The target was a DUF2642 domain-containing protein from Bacillales.

Target sequence: MVSEEQLDQFRVSGVTVRVVRDAMEANDVHGIVVAWDESSVVIRRPSRRVVKLSRIYSYAPASEERATPFEDAT

Starting nanobody (VHH), numbered sequentially along the chain: EVQLVESGGGLVQPGGSLRLSCAASGFTFSIWMMAWYRQAPGKGRELVAGIVDSGLTFYADSVKGRFTISRDNAKNTLYLQMNSLRPEDTAVYYCAAQLGEGDGPDSTLHWGQGTLVTVSS

Folding the sequences together gives this model.
């Protein structure tokens, strides 16, 4: 789960994050971090609309390599 | 059927106050993020304030310290208290609900019809 420190760094810098929700890249969300709580992160999209997303998703700068959603063959 | 019905708009002088209400029905109000957006003539719709189901609030920089968003889950109602109004606050104000995380973020927003706020001397 993304840490408080990471989220605050994203908010302060204004970096565009990529939110990976599942294996389909078409379902990624891009935007800037506006606010969060224990379970959710609020992202402002390029359209300037906000969405609340689960904090369990992957949040990382959009310039970095796309994270693979957890799935482990064990 | 999801319904969002805004009220409380009107004509007010600069420095005045208005309180907007949004009556919600057709969904479980208490578990979703709610927001107010506004659209001035000839401009795009912009976020004014949002409130998450946990009670977390956030505001556009242009309204911080002047506007307060709140919700009453028992009444299925969202509010926007607008103080120290300025002519640039003139817009149609829209209630919005994010119902789920669906296919892409914009497809999960539901809108009311809007209520006009005019701030003019």
């Amino acid at each position: 789960m993304v840490s408080e420190e990471q989220l605050d760094q994203f908010r302060v810098s204004g970096v565009t994050v990529r939110v990976v929700r599942d294996a389909m890249e078409a379902n990624d969300v891009h935007g800037i971090v506006v606010a969060w709580d224990e379970s959710s992160v609020v992202i402002r999209r390029p359209s300037r609309r906000v969405v609340k997303l689960s904090r369990i998703y992957s949040y990382a700068p959009a310039s970095e390599e796309r994270a693979t959603p957890f799935e482990d063959a064990t | 059927e999801v319904q969002l019905v805004e009220s409380g708009g009107g004509l007010v002088q600069p420095g005045g106050s208005l309180r907007l209400s949004c009556a919600a029905s057709g969904f479980t109000f208490s578990i979703w993020m709610m927001a107010w957006y506004r659209q001035a003539p000839g401009k795009g719709r912009e976020l004014v304030a949002g409130i998450v189901d946990s009670g977390l609030t956030f505001y556009a920089d242009s309204v911080k310290g002047r506007f307060t968003i709140s919700r009453d889950n028992a009444k299925n109602t969202l509010y926007l208290q607008m103080n120290s109004l300025r002519p640039e606050d003139t817009a149609v104000y829209y209630c919005a609900a994010q119902l789920g995380e669906g296919d892409g973020p914009d497809s999960t927003l539901h809108w009311g019809q809007g209520t006009l706020v005019t701030v003019s001397s």

All structures and outcomes were computed rather than measured, with each effect drawn from a comparison of predicted interfaces.

## Design 1: M33R and D53S

With the swaps M33R in CDR1 and D53S in CDR2, predicted binding suffered badly. In the starting binder, M33 lay against target V42, V50, V51 and K52, and D53 formed a salt bridge with that same lysine. The variant could not be placed reliably on the target. Adding a positive charge near target K52 while removing its acidic partner was probably unfavorable, although the two swaps were not separated.

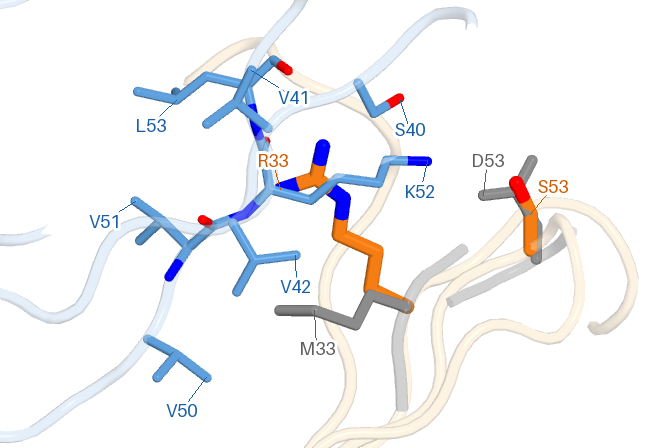
M33R and D53S laid onto the earlier pose, with old side chains in gray, new ones in orange and target residues, including V42, V50, V51 and K52, in blue. In every panel, a dashed line is a polar contact in that particular model; the description keeps to bonds found in a majority of the models.

## Design 2: S54G

The S54G variant was predicted to bind worse and was dropped. Binder S54, in CDR2, had made a hydrogen bond to target D37. Glycine has no hydroxyl to offer and makes a loop more flexible, either of which could explain the loss, but no dependable model of the complex emerged.

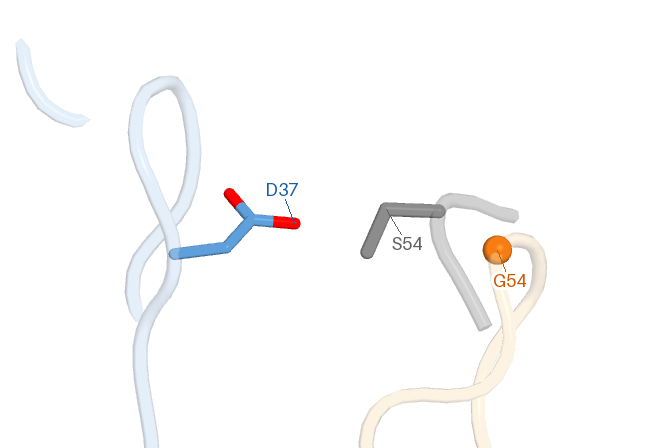
S54G beside target D37.

## Design 3: M33T

The M33T swap reduced predicted affinity for the target. The variant's binding position was uncertain, but a short, branched threonine probably could not reach across target V42, V50, V51 and K52 as the long, nonpolar methionine had.

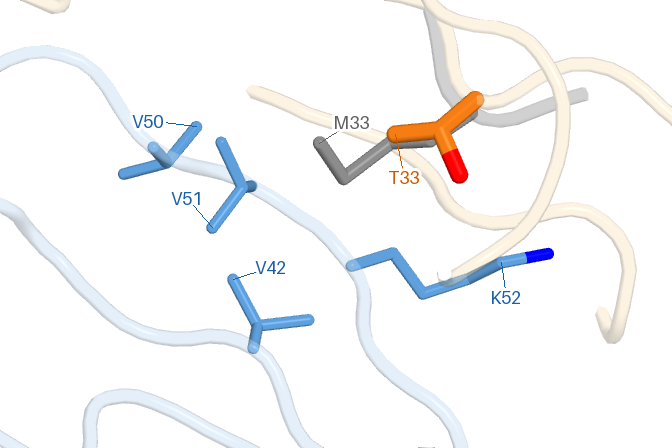
M33T laid onto the earlier pose, with target V42, V50, V51 and K52.

## Design 4: Q98D

The sequence containing Q98D was predicted to bind more loosely. Binder Q98, in CDR3, had rested against target V51 and K52 and hydrogen-bonded to the backbone of K52. Aspartate is shorter and lacks glutamine's amide donor, so it may have been unable to maintain those contacts. The variant had no well-defined binding position in which to check this.

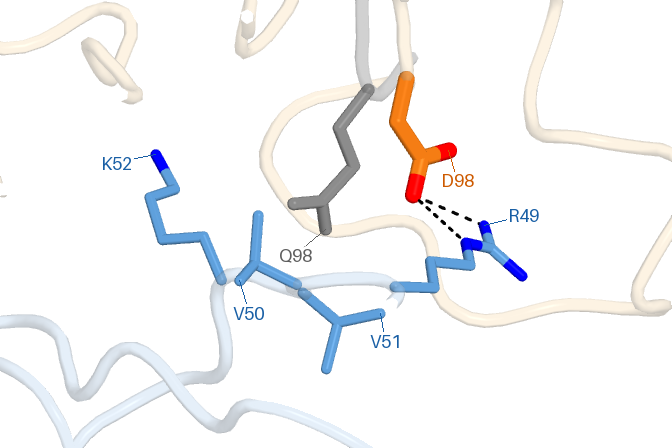
Q98D beside target R49, V50, V51 and K52.

## Design 5: S54N

With S54N, predicted binding suffered severely. The swap removed the serine that had bonded to target D37, and the resulting complex was too uncertain to interpret. Asparagine can also donate hydrogen bonds, so polarity alone appeared insufficient. Together with S54G, this suggested a need for a small donor, with extra bulk costing more than a missing side chain.

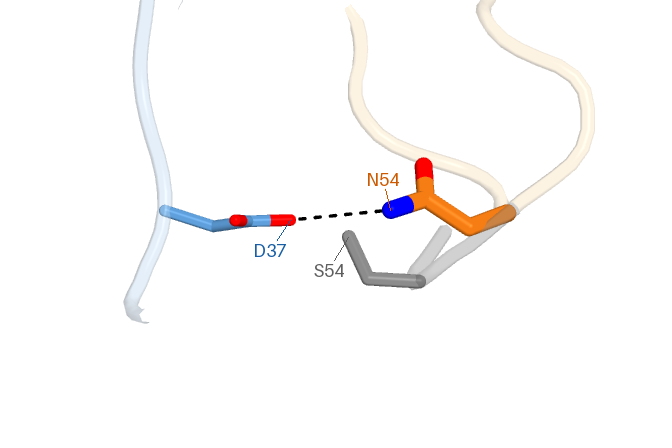
S54N beside target D37.

## Design 6: E101Y

The E101Y variant was set aside, as it bound worse in the prediction. In CDR3, binder E101 had contacted target L53 and Y57 and hydrogen-bonded to Y57 and the backbone of target S54, while its own backbone bonded to target R21. No trustworthy placement was found for the variant. A bulky, neutral ring was plausibly a poor substitute for a carboxylate in this polar network.

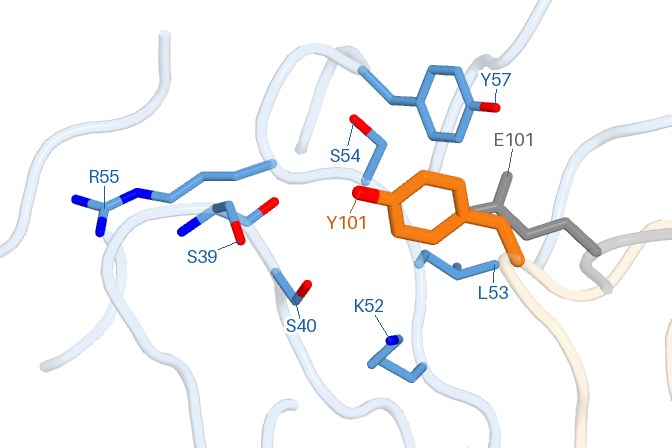
E101Y laid onto the earlier pose, near target K52, L53, S54 and Y57.

## Design 7: G104Q

The G104Q swap in CDR3 enhanced predicted affinity, and this design replaced the start as the running best. Binder G104 had only grazed target R21, and the glutamine made no consistent target contact. The gains appeared nearby, where binder D106 formed a salt bridge with target R45 and a hydrogen bond to target S47. Replacing a flexible glycine may have favored a loop shape that presented the aspartate to these residues.

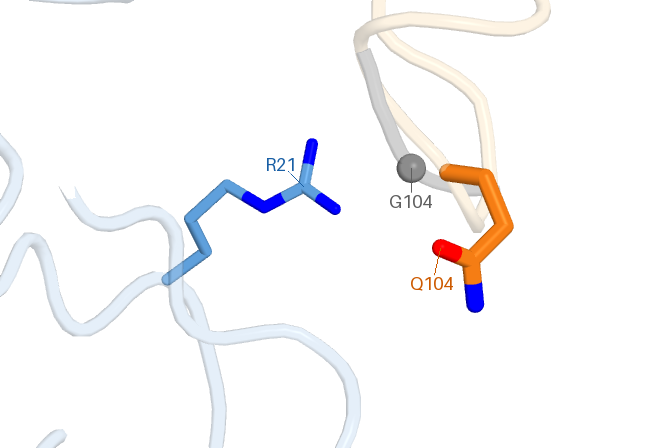
G104Q near target R21.

## Design 8: Q98D with Q104 in place

When Q98D was added to the new running best, the sequence was predicted to bind far more loosely. Binder Q98 had still contacted target V51 and K52, including the lysine's backbone, and the aspartate variant again lacked a reliable binding position. The contacts gained further along CDR3 apparently did not make this glutamine dispensable.

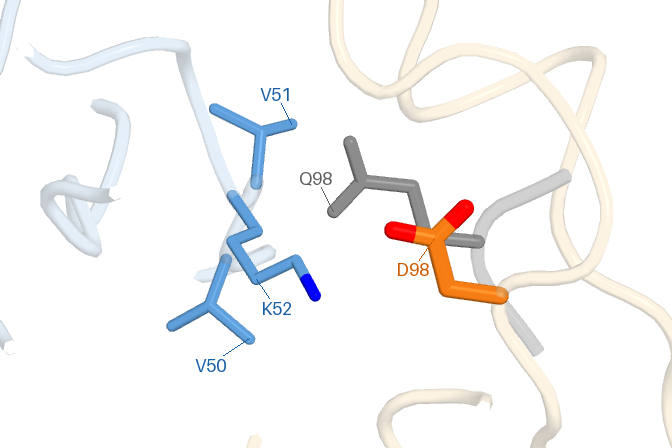
Q98D beside target V50, V51 and K52.

## Design 9: E101V and G102Y

With E101V and G102Y together, predicted binding fell sharply. In the running best, both positions had bonded to target R21 through their backbones, and binder E101 had a salt bridge to R21 alongside its contacts with target L53, S54 and Y57. In the variant, V101 instead made a backbone-to-backbone hydrogen bond with target K52, and Y102 leaned on that lysine.

The whole binder shifted. Its framework residues Y37 and R45 met target R48, while its M33 lost contact with target V42, V51 and K52. The new contacts seemingly did not repay these losses, though neither swap could be blamed individually.

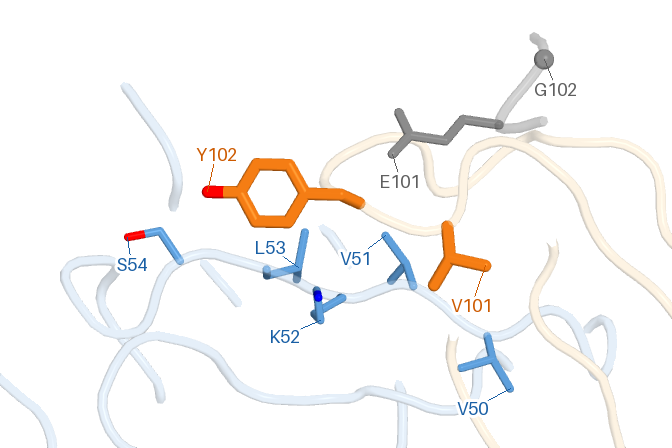
E101V and G102Y, with the old binder laid onto the new pose, along target V50 to S54.

## Design 10: V52L and L56K

The variant with V52L and L56K, both in CDR2, was predicted to bind better and became the running best, retaining G104Q. Binder V52 had touched only target K52, whereas the longer leucine also reached target D37 and V42. Binder L56 had lain against target A35 and W36, but the lysine merely brushed W36. Binder D53 also came close to the like-charged target D37.

Fuller packing at position 52 may have outweighed these apparent costs, but neither swap was tested alone.

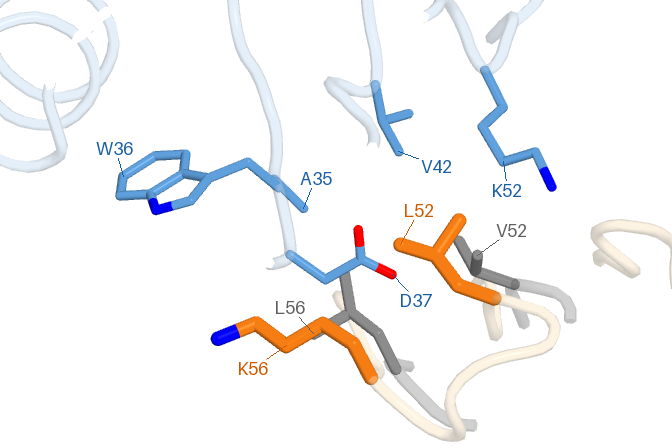
V52L and L56K beside target A35, W36, D37, V42 and K52.

## Design 11: L52W and Q98D

The L52W and Q98D swaps greatly reduced predicted affinity. They replaced the leucine that fitted against target D37, V42 and K52 and the glutamine that held target V51 and K52, and no credible complex was obtained. Tryptophan may have been too large for its site, but Q98D had already been harmful alone, so the result said little about L52W itself.

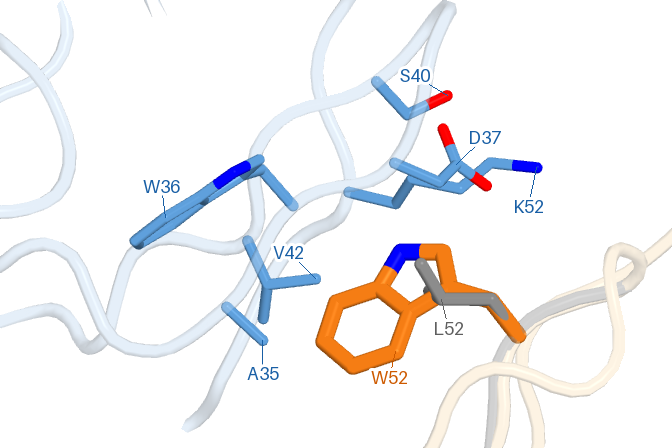
L52W laid onto the earlier pose, near target W36, D37, V42 and K52.

## Design 12: P105D

The sequence containing P105D was predicted to bind more tightly and was carried forward as the running best. Binder P105 had no persistent target contact in the previous best, and the aspartate only skimmed target R45. Its CDR3 neighbors changed more. Binder G102 gained a backbone-to-backbone hydrogen bond with target K52, while binder Q104 bonded to the backbone of target A26 and, through its own backbone, to target R45. Binder E101 gave up its contacts with target L53 and S54.

Removing proline's ring probably let the loop settle differently, and an acidic side chain may also have suited this arginine-rich surface.

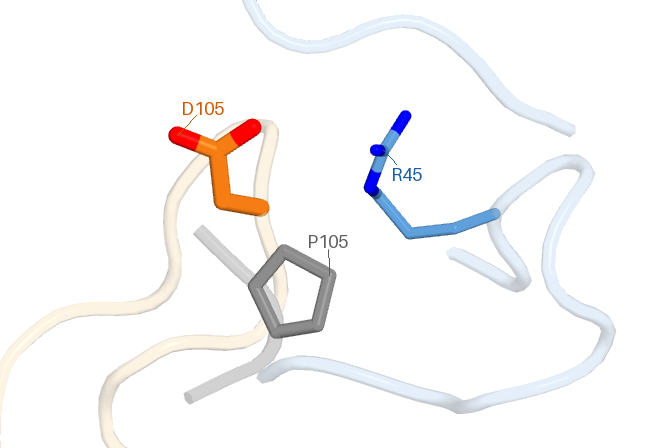
P105D near target R45, with the old binder laid onto the new pose.

## Design 13: Q98D and E101Y

With Q98D and E101Y combined, predicted binding suffered heavily. Binder D98 made only glancing contact with target V50 and V51 and lacked the glutamine's bond to the backbone of target K52. Binder Y101 bonded to target R21 through its backbone, in place of the glutamate's salt bridge to R21 and hydrogen bond to target Y57.

Binder G102, Q104 and D106 also lost their bonds to target K52, A26 and R45, respectively. New links from binder I31 to target K52 and from binder D106 to target R49 apparently did not compensate. The outcome agreed with the losses predicted for each swap alone.

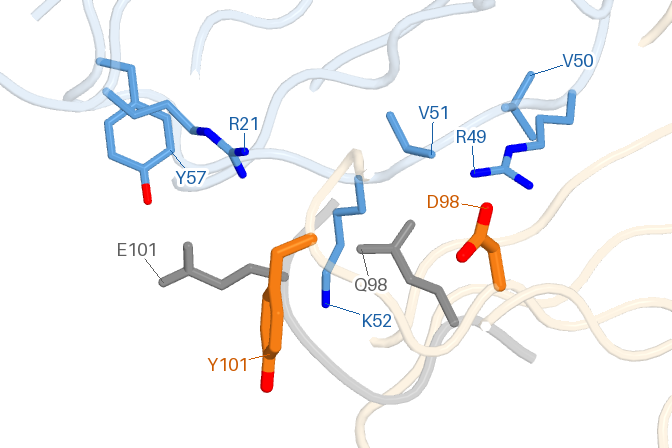
Q98D and E101Y with target R21, V50, V51, K52 and Y57.

## Design 14: D53I

The D53I variant was predicted to bind far worse and was discarded. Binder D53 had sat near the like charge of target D37 while forming a salt bridge with target K52. Isoleucine could neither repel the one nor attract the other, so the result suggested that the salt bridge mattered more than the repulsion. Its branched bulk may also have interfered, but the variant's placement was too uncertain to tell.

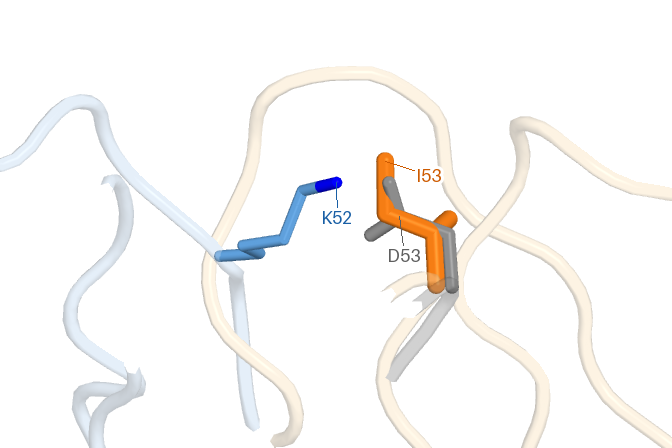
D53I laid onto the earlier pose, beside target K52.

## Design 15: G102H

The G102H swap was roughly neutral for predicted affinity, leaving the running best unchanged. Histidine kept the backbone bond to target R21 and added packing against target R45 and V51, but lost glycine's backbone bond with target K52. Binder Q104 lost its bond to target R45, and binder D106 traded its bond to target S47 and packing against target R49 for a salt bridge with R49. Gains and losses appeared to cancel.

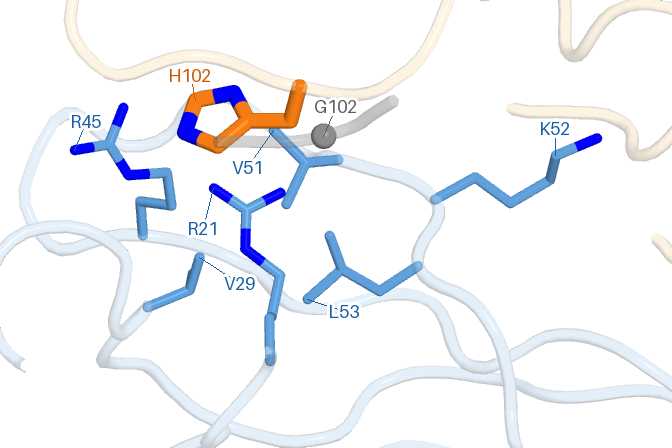
G102H among target R21, R45, V51 and K52.

## Design 16: G102D

The sequence containing G102D was predicted to bind more loosely. Like histidine, aspartate kept the bond to target R21, pressed against target R45 and V51, and lost the backbone bond with target K52. It also added a salt bridge to target R45, so the contacts alone did not explain why it fared worse. One possibility was the cost of partly burying a charge beside target V51.

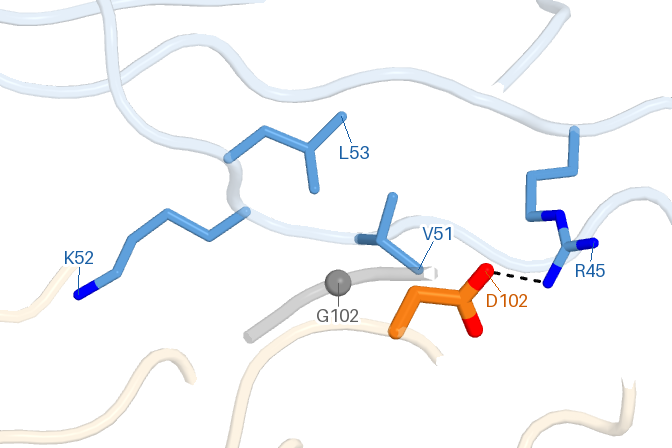
G102D beside target R45, V51, K52 and L53.

## Design 17: M33A and Q104G

With M33A and Q104G, predicted binding dropped steeply. Alanine reduced methionine's broad packing to a faint contact with target K52. Glycine kept the backbone bond to target R45 but lost glutamine's bond to target A26. Binder Q98 no longer lay against target V51 and K52, and binder D106 moved its salt bridge from target R45 to R49. Binder E101 and D103 gained contacts with target L53 and R21, respectively.

Both swaps plausibly contributed, given the earlier results for M33T and G104Q, but their shares could not be separated.

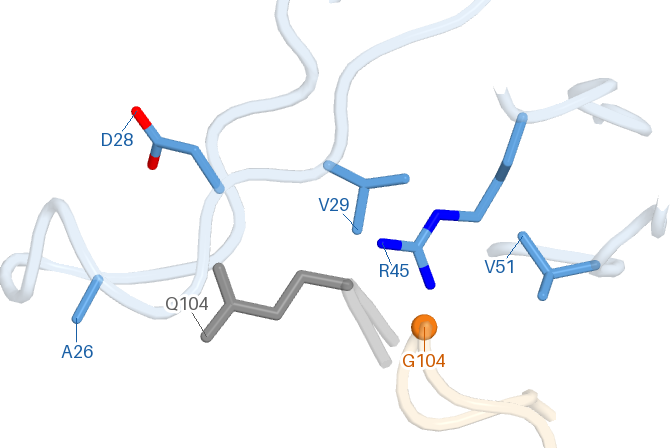
Q104G near target A26, D28, V29, R45 and V51.

## Overall best and target preferences

Design 12 was the overall best, carrying V52L, L56K, G104Q and P105D. It was predicted to bind far better than the start, with moderate confidence in the modelled interface.

Final sequence: EVQLVESGGGLVQPGGSLRLSCAASGFTFSIWMMAWYRQAPGKGRELVAGILDSGKTFYADSVKGRFTISRDNAKNTLYLQMNSLRPEDTAVYYCAAQLGEGDQDDSTLHWGQGTLVTVSS

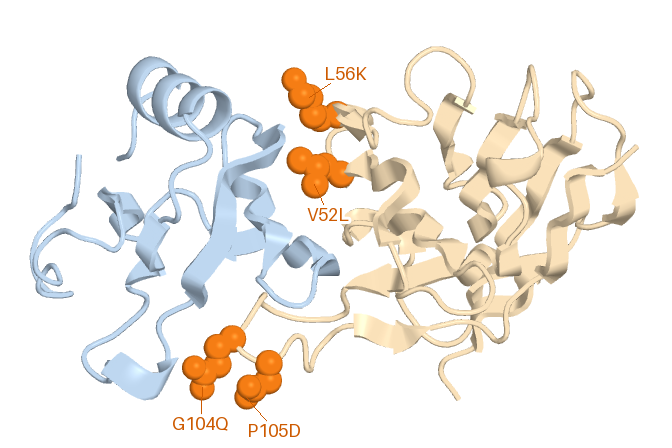
The whole final complex, with the target in pale blue, the binder in pale orange and the side chains that differ from the start as orange spheres.

The predictions favored a binder that covered the target strand from R49 to K52 and the neighboring V42. A long, nonpolar methionine suited binder position 33, and position 98 favored a glutamine able to reach the target backbone. Binder Y37, L47, F58, L109 and W111 also contacted this surface but were never varied.

In CDR2, the predictions favored an acidic residue at 53 to pair with target K52 and a small hydroxyl at 54 for target D37. Binder L52 and K56 were supported only as a pair, with the leucine supplying the packing. In CDR3, they favored glutamate at 101 for target R21 and Y57, and glycine or histidine at 102. Binder Q104 and D105 seemed to help largely through loop shape, with the final loop bonding to target A26 and presenting binder D106 to target R45 and S47.

The predictions argued against shortening binder M33 or Q98, making position 53 hydrophobic, removing or enlarging the side chain at 54, and placing tyrosine at 101 or aspartate at 102. Although this target surface was rich in basic residues, added negative charge helped only at binder position 105, and an extra salt bridge did not guarantee tighter predicted binding.